Student: The target is a putative XRE-family transcriptional regulator from Deinococcus, with this sequence: MPARKPQPTDPLVQEVRIRVGQRIRELRLAKGMNQDEFAAAAGIHRTHPGKLENAQIDPQLSTLVKVASALGVRVDELLT

The starting nanobody, numbered sequentially along its chain, is: QVKLQQSGGGLVQPGGSLRLSCAASESVPNILANGWYRQAPGNQRELVATILSNGKTYYADSVKGRFTISRDNAKNTVYLQMNNLEPGDTAVYYCNLAAEDGSGEEPHYWGQGTQVTVSS

In silico complex, binder last:
Amino acid sequence: MPARKPQPTDPLVQEVRIRVGQRIRELRLAKGMNQDEFAAAAGIHRTHPGKLENAQIDPQLSTLVKVASALGVRVDELLT
Amino acid sequence: QVKLQQSGGGLVQPGGSLRLSCAASESVPNILANGWYRQAPGNQRELVATILSNGKTYYADSVKGRFTISRDNAKNTVYLQMNNLEPGDTAVYYCNLAAEDGSGEEPHYWGQGTQVTVSS
């Protein structure tokens, strides 16, 4: 796998990442899942929920699809 | 350590009401959510209600309109008001508190459980 490059985040991208992360946390907690349960349900690495929710990574579209599926929502609902 | 003490369960006739309480032993900083779960014999634990730190509430379809979750921050207590109880509501009820600690971890605390029995 290629190494992940650390990059300064575009402020507009970071603003969206914060909104998406807050929405993911809200929906996960609304379903009563801790982060480990959520990672298992979404099929993502156990460290990813925290990074996503705290806007620490720029998620791939494939990751957002997995997350939306685990939360029982459409991908566009993660952006609202 | 934070401990959640539950009270308010018991035996009630169908159509009756109960209020469950879940008091934290101390103030918990950075609360993310409180929840109520229930587990009947032979069934998996199910989420009943959630209240987020921003005040938004969520309910299982089976209890919507009958149950209300609320939080009194001054008393470090979360409540579940259960109205119009049905025999299907019979279960052990557990409260949960999810917080964010200073290290970025998300500890979850659980109450000891309280029995609710709705006799037909």
């Amino acid at each position: 796998m290629p190494a992940r490059k650390p990059q300064p985040t575009d402020p507009l991208v970071q603003e969206v990442r914060i909104r998406v992360g807050q929405r993911i946390r809200e929906l996960r907690l609304a379903k009563g899942m801790n982060q480990d349960e959520f990672a298992a349900a979404a099929g993502i690495h156990r460290t990813h929920p925290g990074k996503l929710e705290n806007a620490q990574i720029d998620p791939q579209l494939s990751t957002l699809v997995k997350v939306a599926s685990a939360l029982g929502v459409r991908v566009d609902e993660l952006l609202t | 350590q934070v401990k959640l003490q539950q009270s308010g369960g018991g035996l009630v006739q169908p159509g009756g009401s109960l209020r469950l309480s879940c008091a934290a032993s101390e103030s918990v900083p950075n609360i993310l959510a409180n929840g109520w779960y229930r587990q009947a014999p032979g069934n998996q634990r199910e989420l009943v209600a959630t209240i987020l730190s921003n005040g938004k509430t969520y309910y299982a379809d089976s209890v919507k309109g009958r149950f209300t979750i609320s939080r009194d921050n001054a008393k470090n207590t979360v409540y579940l008001q259960m109205n119009n109880l049905e025999p299907g509501d019979t279960a052990v009820y557990y409260c949960n508190l999810a917080a964010e600690d200073g290290s970025g971890e998300e500890p979850h605390y659980w109450g000891q459980g309280t029995q609710v029995t709705v006799s037909s």

Tutor: Every structure and binding effect we discuss is a computed prediction, and none is measured.

Student: Does Leu52→Lys, in the binder's CDR2, make association with the target less stable?

Tutor: Yes, predicted association becomes far less stable. Leu52 rests against Glu26 and Leu29 on a target helix, whereas the lysine variant has no reliable docking position. Lysine might seem a good partner for Glu26, but a flexible, charged chain probably replaces leucine's compact nonpolar surface poorly.

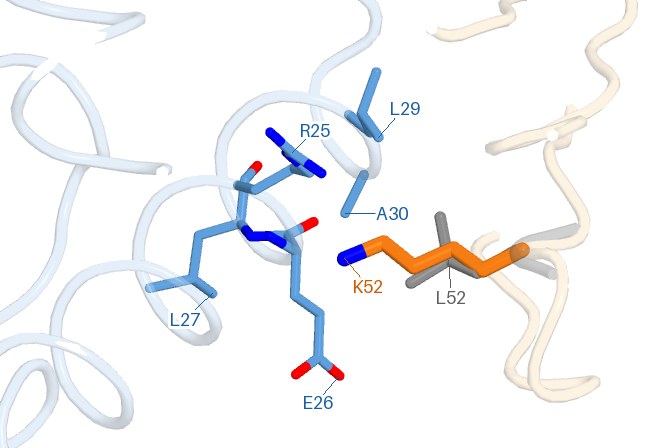
Leu52→Lys overlaid on the parent's pose near target Glu26, Leu29 and Ala30, with the old side chain gray, the new one orange and target residues blue. Only one of the repeated predictions is pictured each time, with dashes for its possible hydrogen bonds; the discussion ignores those that don't recur across predictions.

Student: Is the Ala98→Thr variant, changed in CDR3, predicted to bind more strongly?

Tutor: No, it appears comparable, so the parent sequence stays. Ala98 only grazes target Leu29, and threonine finds no consistent partner. Elsewhere, binder Glu106 gains a salt bridge to target Arg25, while binder Ala33, Tyr37 and His108 lose their contacts with Leu29, the Gly32 backbone and Asn34, respectively. Those shifts may roughly cancel.

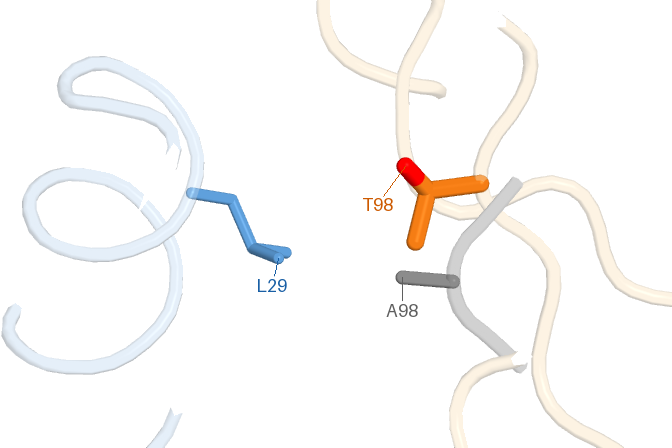
Ala98→Thr beside target Leu29.

Student: Does Glu106→Trp leave the target bound more firmly than the parent sequence does?

Tutor: No, much less firmly in the prediction. Glu106, in CDR3, forms a salt bridge with target Arg28, although it also lies near the like-charged Glu53. With tryptophan, no dependable complex emerges. Losing the charge pair and adding a bulky ring probably outweigh any relief from that repulsion.

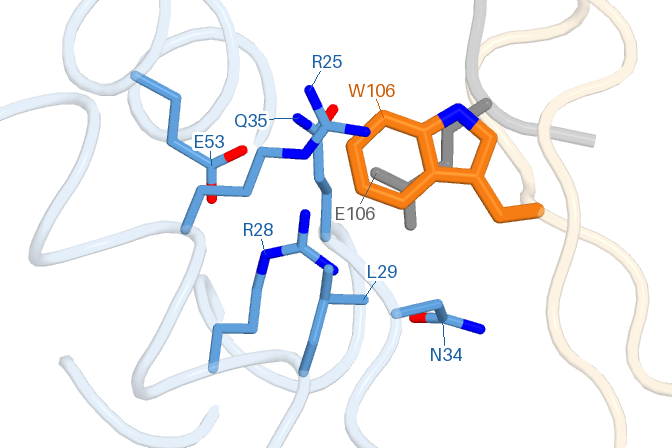
Glu106→Trp with target Arg25, Arg28, Gln35 and Glu53.

Student: How would you classify the effect of Leu52→Arg on affinity: enhancing, neutral or detrimental?

Tutor: Strongly detrimental, as predicted. Leucine's packing against target Glu26 and Leu29 gives way to an uncertain placement of the whole binder. As with lysine, a possible attraction to Glu26 does not seem to make up for leucine's shape and nonpolar character.

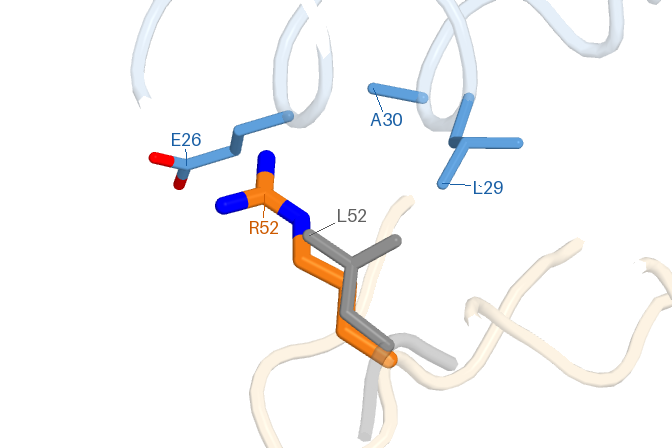
Leu52→Arg superimposed on the parent's pose, with target Glu26, Leu29 and Ala30.

Student: If the parent sequence acquires Leu52→Trp, which way does binding move?

Tutor: Sharply downward, most likely. Again, no convincing bound arrangement is predicted. Tryptophan is uncharged and largely hydrophobic, so charge cannot be the whole story at this position. Its broad, rigid ring may not fit where leucine meets target Glu26 and Leu29.

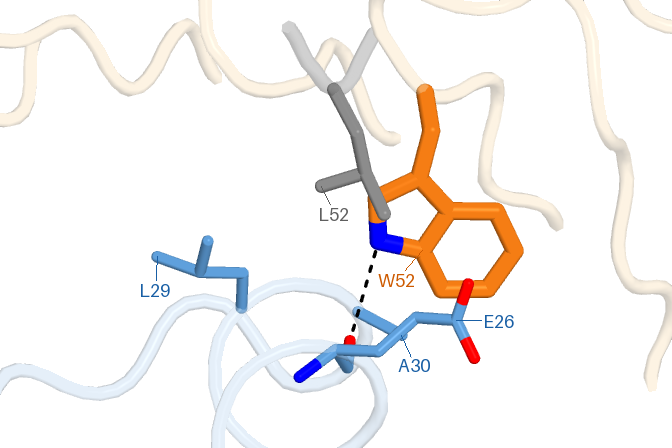
Leu52→Trp next to target Glu26, Leu29 and Ala30.

Student: Where does the Ala33→Pro variant stand relative to the parent sequence?

Tutor: Far behind in predicted binding. Ala33, in CDR1, lays its methyl group against target Leu29, and the proline variant cannot be placed with confidence. Proline restricts the backbone and removes an amide hydrogen, so it may distort the loop, though the contacts alone cannot establish that.

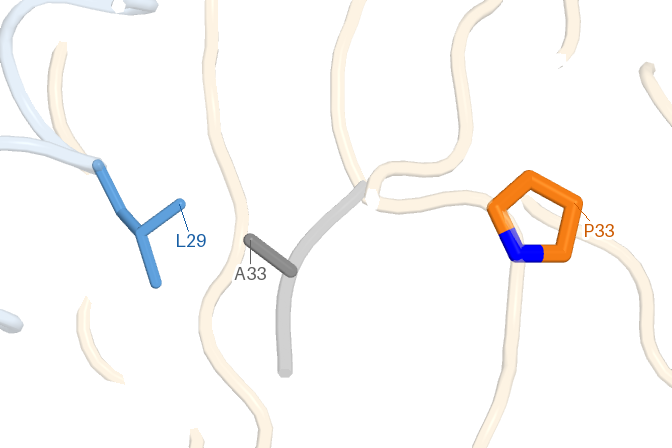
Ala33→Pro laid onto the parent's pose beside target Leu29.

Student: Does Lys56→Arg make the association less stable?

Tutor: Yes, the modelled association is less stable. Lys56, in CDR2, makes a salt bridge with target Glu26 while sitting close to the positive Arg23. Arginine keeps both relationships and adds packing against Glu26, so the contacts do not explain the decline. Even a substitution that preserves charge and gains a contact can fare worse.

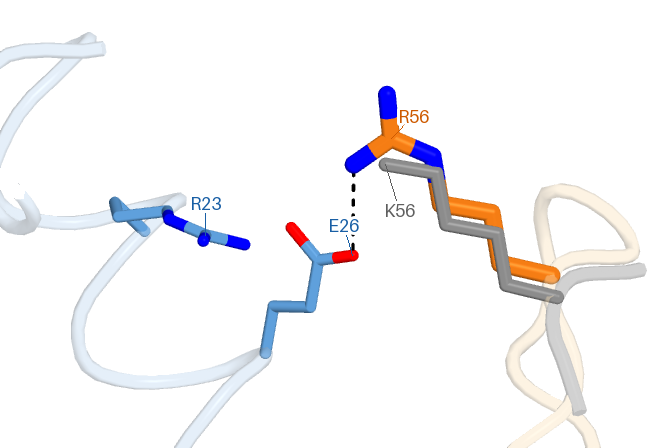
Lys56→Arg with target Arg23 and Glu26.

Student: Is the His108→Lys variant predicted to bind more strongly?

Tutor: Yes, it appears to bind more strongly, and it becomes the parent sequence. His108, in CDR3, leans on target Asn34. Lysine instead donates a hydrogen bond to the backbone of Gly32, in the loop between the target's helices, and forms a salt bridge with Glu37. Its reach and positive tip plausibly suit these neighbouring oxygen atoms. The predicted gain comes even though binder Leu32 loses contact with Arg25, Ala33 with Leu29, and Tyr37 with the Gly32 backbone.

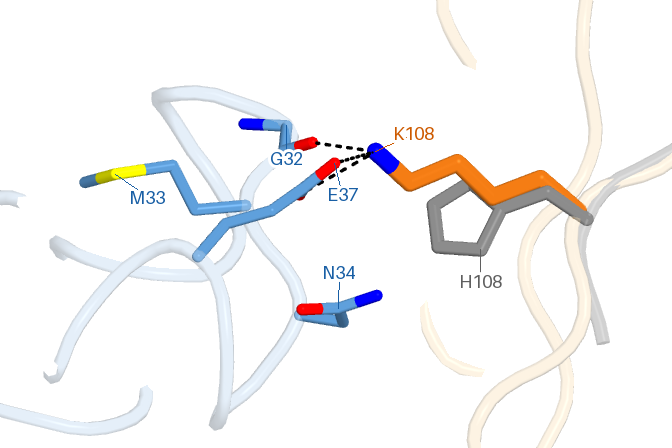
His108→Lys, with the old binder overlaid on the new pose, near target Gly32, Asn34 and Glu37.

Student: With Glu100→Asp, is the target held more firmly than by this parent sequence?

Tutor: No, less firmly, according to the prediction. Glu100, in CDR3, forms a salt bridge with target Arg25, but aspartate keeps no lasting contact with the target. The charge is the same and the chain is one methylene shorter, which suggests it no longer reaches.

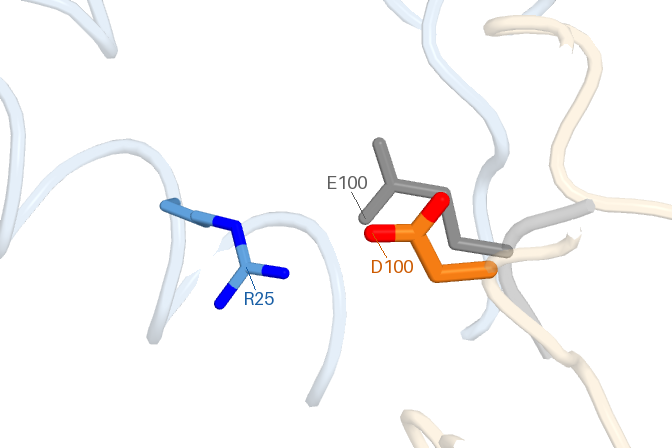
Glu100→Asp beside target Arg25.

Student: Is Glu106→Asp enhancing, neutral or detrimental for affinity?

Tutor: Detrimental, by a large predicted margin. Aspartate still makes the salt bridge to target Arg28, so the contacts leave the drop unexplained. Perhaps the shorter chain holds that bridge only with CDR3 in a less favorable position. Taken with the tryptophan trial, this suggests that both glutamate's charge and its length matter.

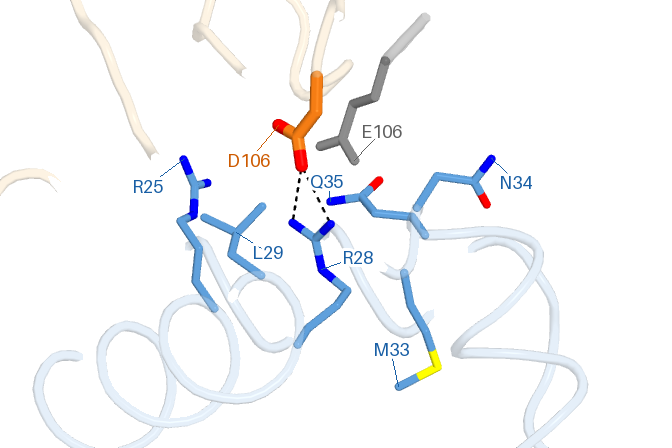
Glu106→Asp with target Arg25, Arg28, Asn34 and Gln35.

Student: Suppose the parent sequence takes on Leu52→Ala. In which direction does binding go?

Tutor: Steeply downward, the prediction says. The variant has no well-defined position on the target, and a methyl group probably cannot fill the space against target Glu26 and Leu29. Smaller, larger and positively charged replacements all fare badly, which points to a need for leucine's particular nonpolar fit.

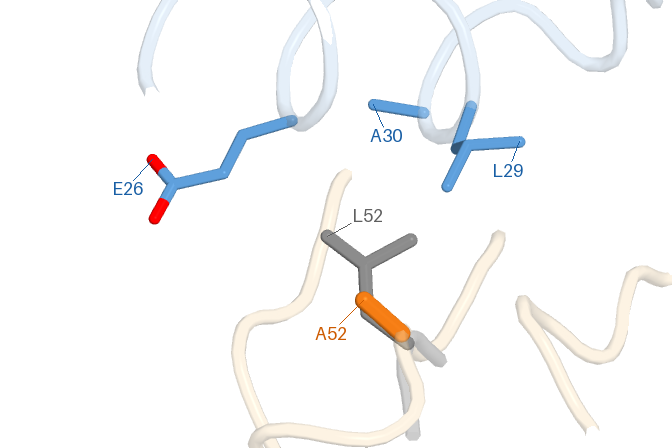
Leu52→Ala near target Glu26, Leu29 and Ala30.

Student: How does the Tyr58→Glu variant compare with the parent sequence?

Tutor: It falls behind in computed binding. In the current parent sequence, Tyr58 of CDR2 hydrogen-bonds to target Glu26 and packs against both Glu26 and Ala30. Glutamate retains only the Ala30 contact. It lacks the aromatic surface and the donor hydroxyl, and its negative charge is probably unwelcome near Glu26.

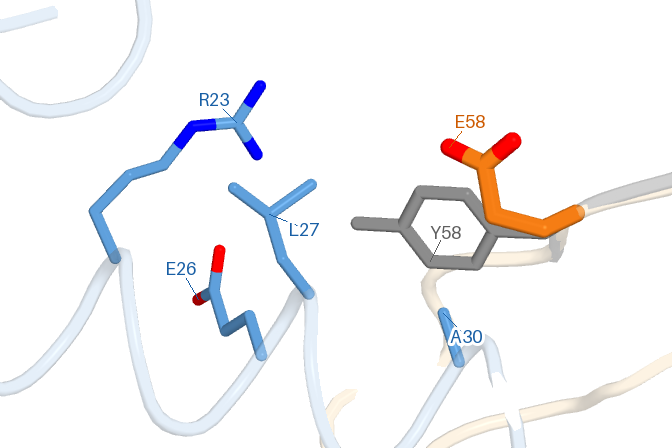
Tyr58→Glu with target Arg23, Glu26 and Ala30.

Student: Does Lys108→Leu destabilize the association?

Tutor: Yes, the predicted complex is much less stable. The hydrogen bond to the target's Gly32 backbone and the salt bridge to Glu37 both disappear, and leucine makes no persistent contact in their place. This supports the idea that the site rewards a positive hydrogen-bond donor, which a hydrocarbon side chain cannot supply.

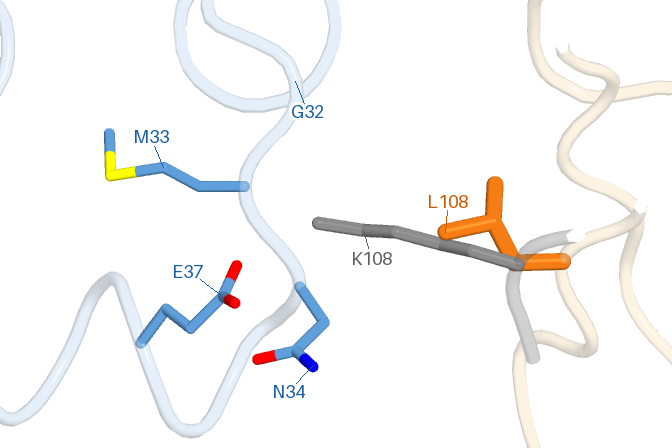
Lys108→Leu near target Gly32, Asn34 and Glu37.

Student: Is the Thr50→Ser variant expected to bind more strongly?

Tutor: No, it appears to bind far more weakly. Thr50, in CDR2, packs against target Ala30 and hydrogen-bonds to its backbone. Serine keeps the hydroxyl, yet no trustworthy docking emerges. Threonine's methyl group may both provide packing and help hold the hydroxyl in the orientation the bond needs.

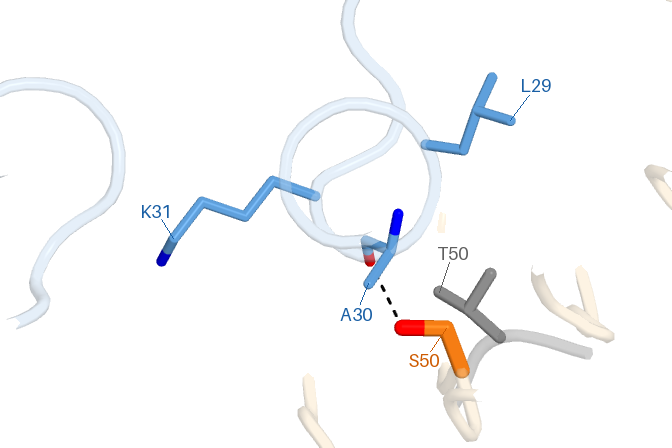
Thr50→Ser beside target Leu29, Ala30 and Lys31.

Student: Does Ala98→Leu leave the target more firmly bound?

Tutor: Yes, more firmly in the prediction, and this variant is the new parent sequence, retaining Lys108. Ala98 has no regular contact at this stage, while leucine reaches target Asn34 and packs against it. Binder Glu106 also gains packing against target Gln35 and a hydrogen bond to its backbone. Leucine seems to fill a gap that alanine and threonine are too short to span, and it may help seat the rest of CDR3.

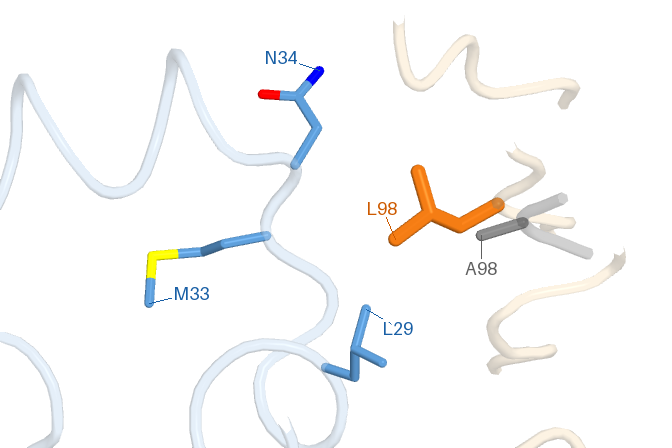
Ala98→Leu with target Leu29, Met33 and Asn34.

Student: Would you class Thr50→Gly as enhancing, neutral or detrimental?

Tutor: Detrimental to predicted affinity. Glycine gives up the packing and the hydrogen bond at target Ala30, and new packing between binder Glu106 and target Asn34 apparently does not compensate. The decline is milder than with serine, but the parent sequences differ, so we cannot conclude that glycine suits the position better. Both trials favor threonine.

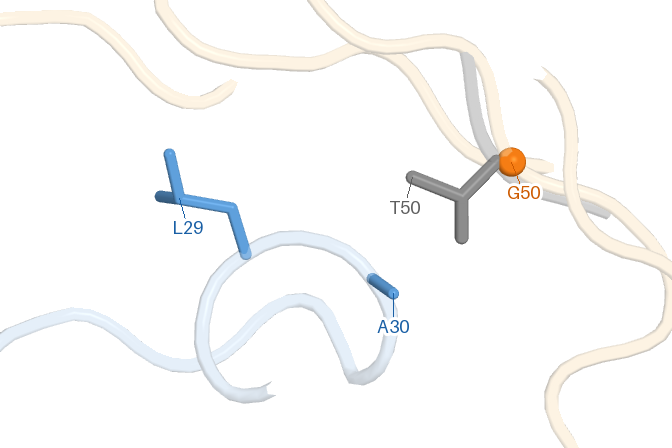
Thr50→Gly near target Leu29 and Ala30.

Student: If the parent sequence acquires Leu98→Arg, where does binding move?

Tutor: Far downward, most likely. Arginine trades leucine's packing on target Asn34 for a hydrogen bond to the Met33 backbone, and it brings a positive charge close to target Arg28. Binder Tyr58 loses its hydrogen bond and packing with Glu26. Binder Asn54 gains a hydrogen bond to Glu26, and binder Glu105 no longer lies near the like-charged Asp36, but the balance remains unfavorable. Repulsion from Arg28 and a disturbed CDR2 fit are plausible causes.

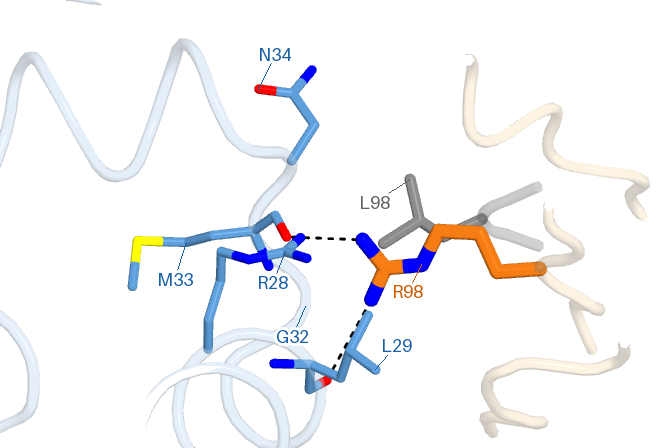
Leu98→Arg with target Arg28, Met33 and Asn34.

Student: Which design is best overall?

Tutor: The one carrying His108→Lys and Ala98→Leu. It is predicted to bind far better than the starting nanobody, with a confidently modelled interface. Its sequence is: QVKLQQSGGGLVQPGGSLRLSCAASESVPNILANGWYRQAPGNQRELVATILSNGKTYYADSVKGRFTISRDNAKNTVYLQMNNLEPGDTAVYYCNLLAEDGSGEEPKYWGQGTQVTVSS

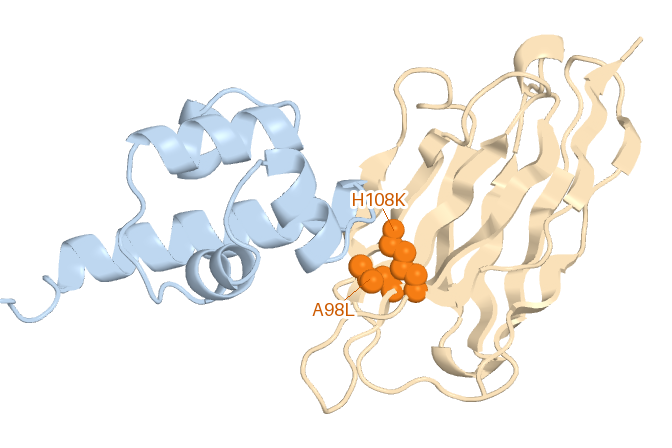
The whole final complex, with the target pale blue, the binder pale orange and the side chains that differ from the start as orange spheres.

Student: What does this target want from a binder?

Tutor: The predictions favor a close fit along the target helix bearing Glu26, Leu29 and Ala30. On the binder, that means a medium-sized nonpolar leucine at 52, threonine at 50 for both packing and hydrogen bonding, and tyrosine at 58 and lysine at 56 to engage Glu26. Binder Leu32 and Leu47 add packing against Leu29 and Lys31, though neither is varied here.

Around the adjoining target loop, they favor a leucine at binder position 98 against Asn34, a positive lysine at 108 to reach the Gly32 backbone and Glu37, and a full-length glutamate at 106 for Arg28. Glutamate also beats aspartate at 100, although its bridge to Arg25 is not among the final design's contacts.

The predictions argue against resizing or adding positive charge at binder position 52, trimming Thr50, shortening Glu100 or Glu106, and placing proline at 33, tryptophan at 106 or leucine at 108. They also disfavor like charges, as with glutamate at 58 near target Glu26 or arginine at 98 near target Arg28. Even where the charge is suitable, as with arginine at 56, the length and shape of the side chain appear to matter.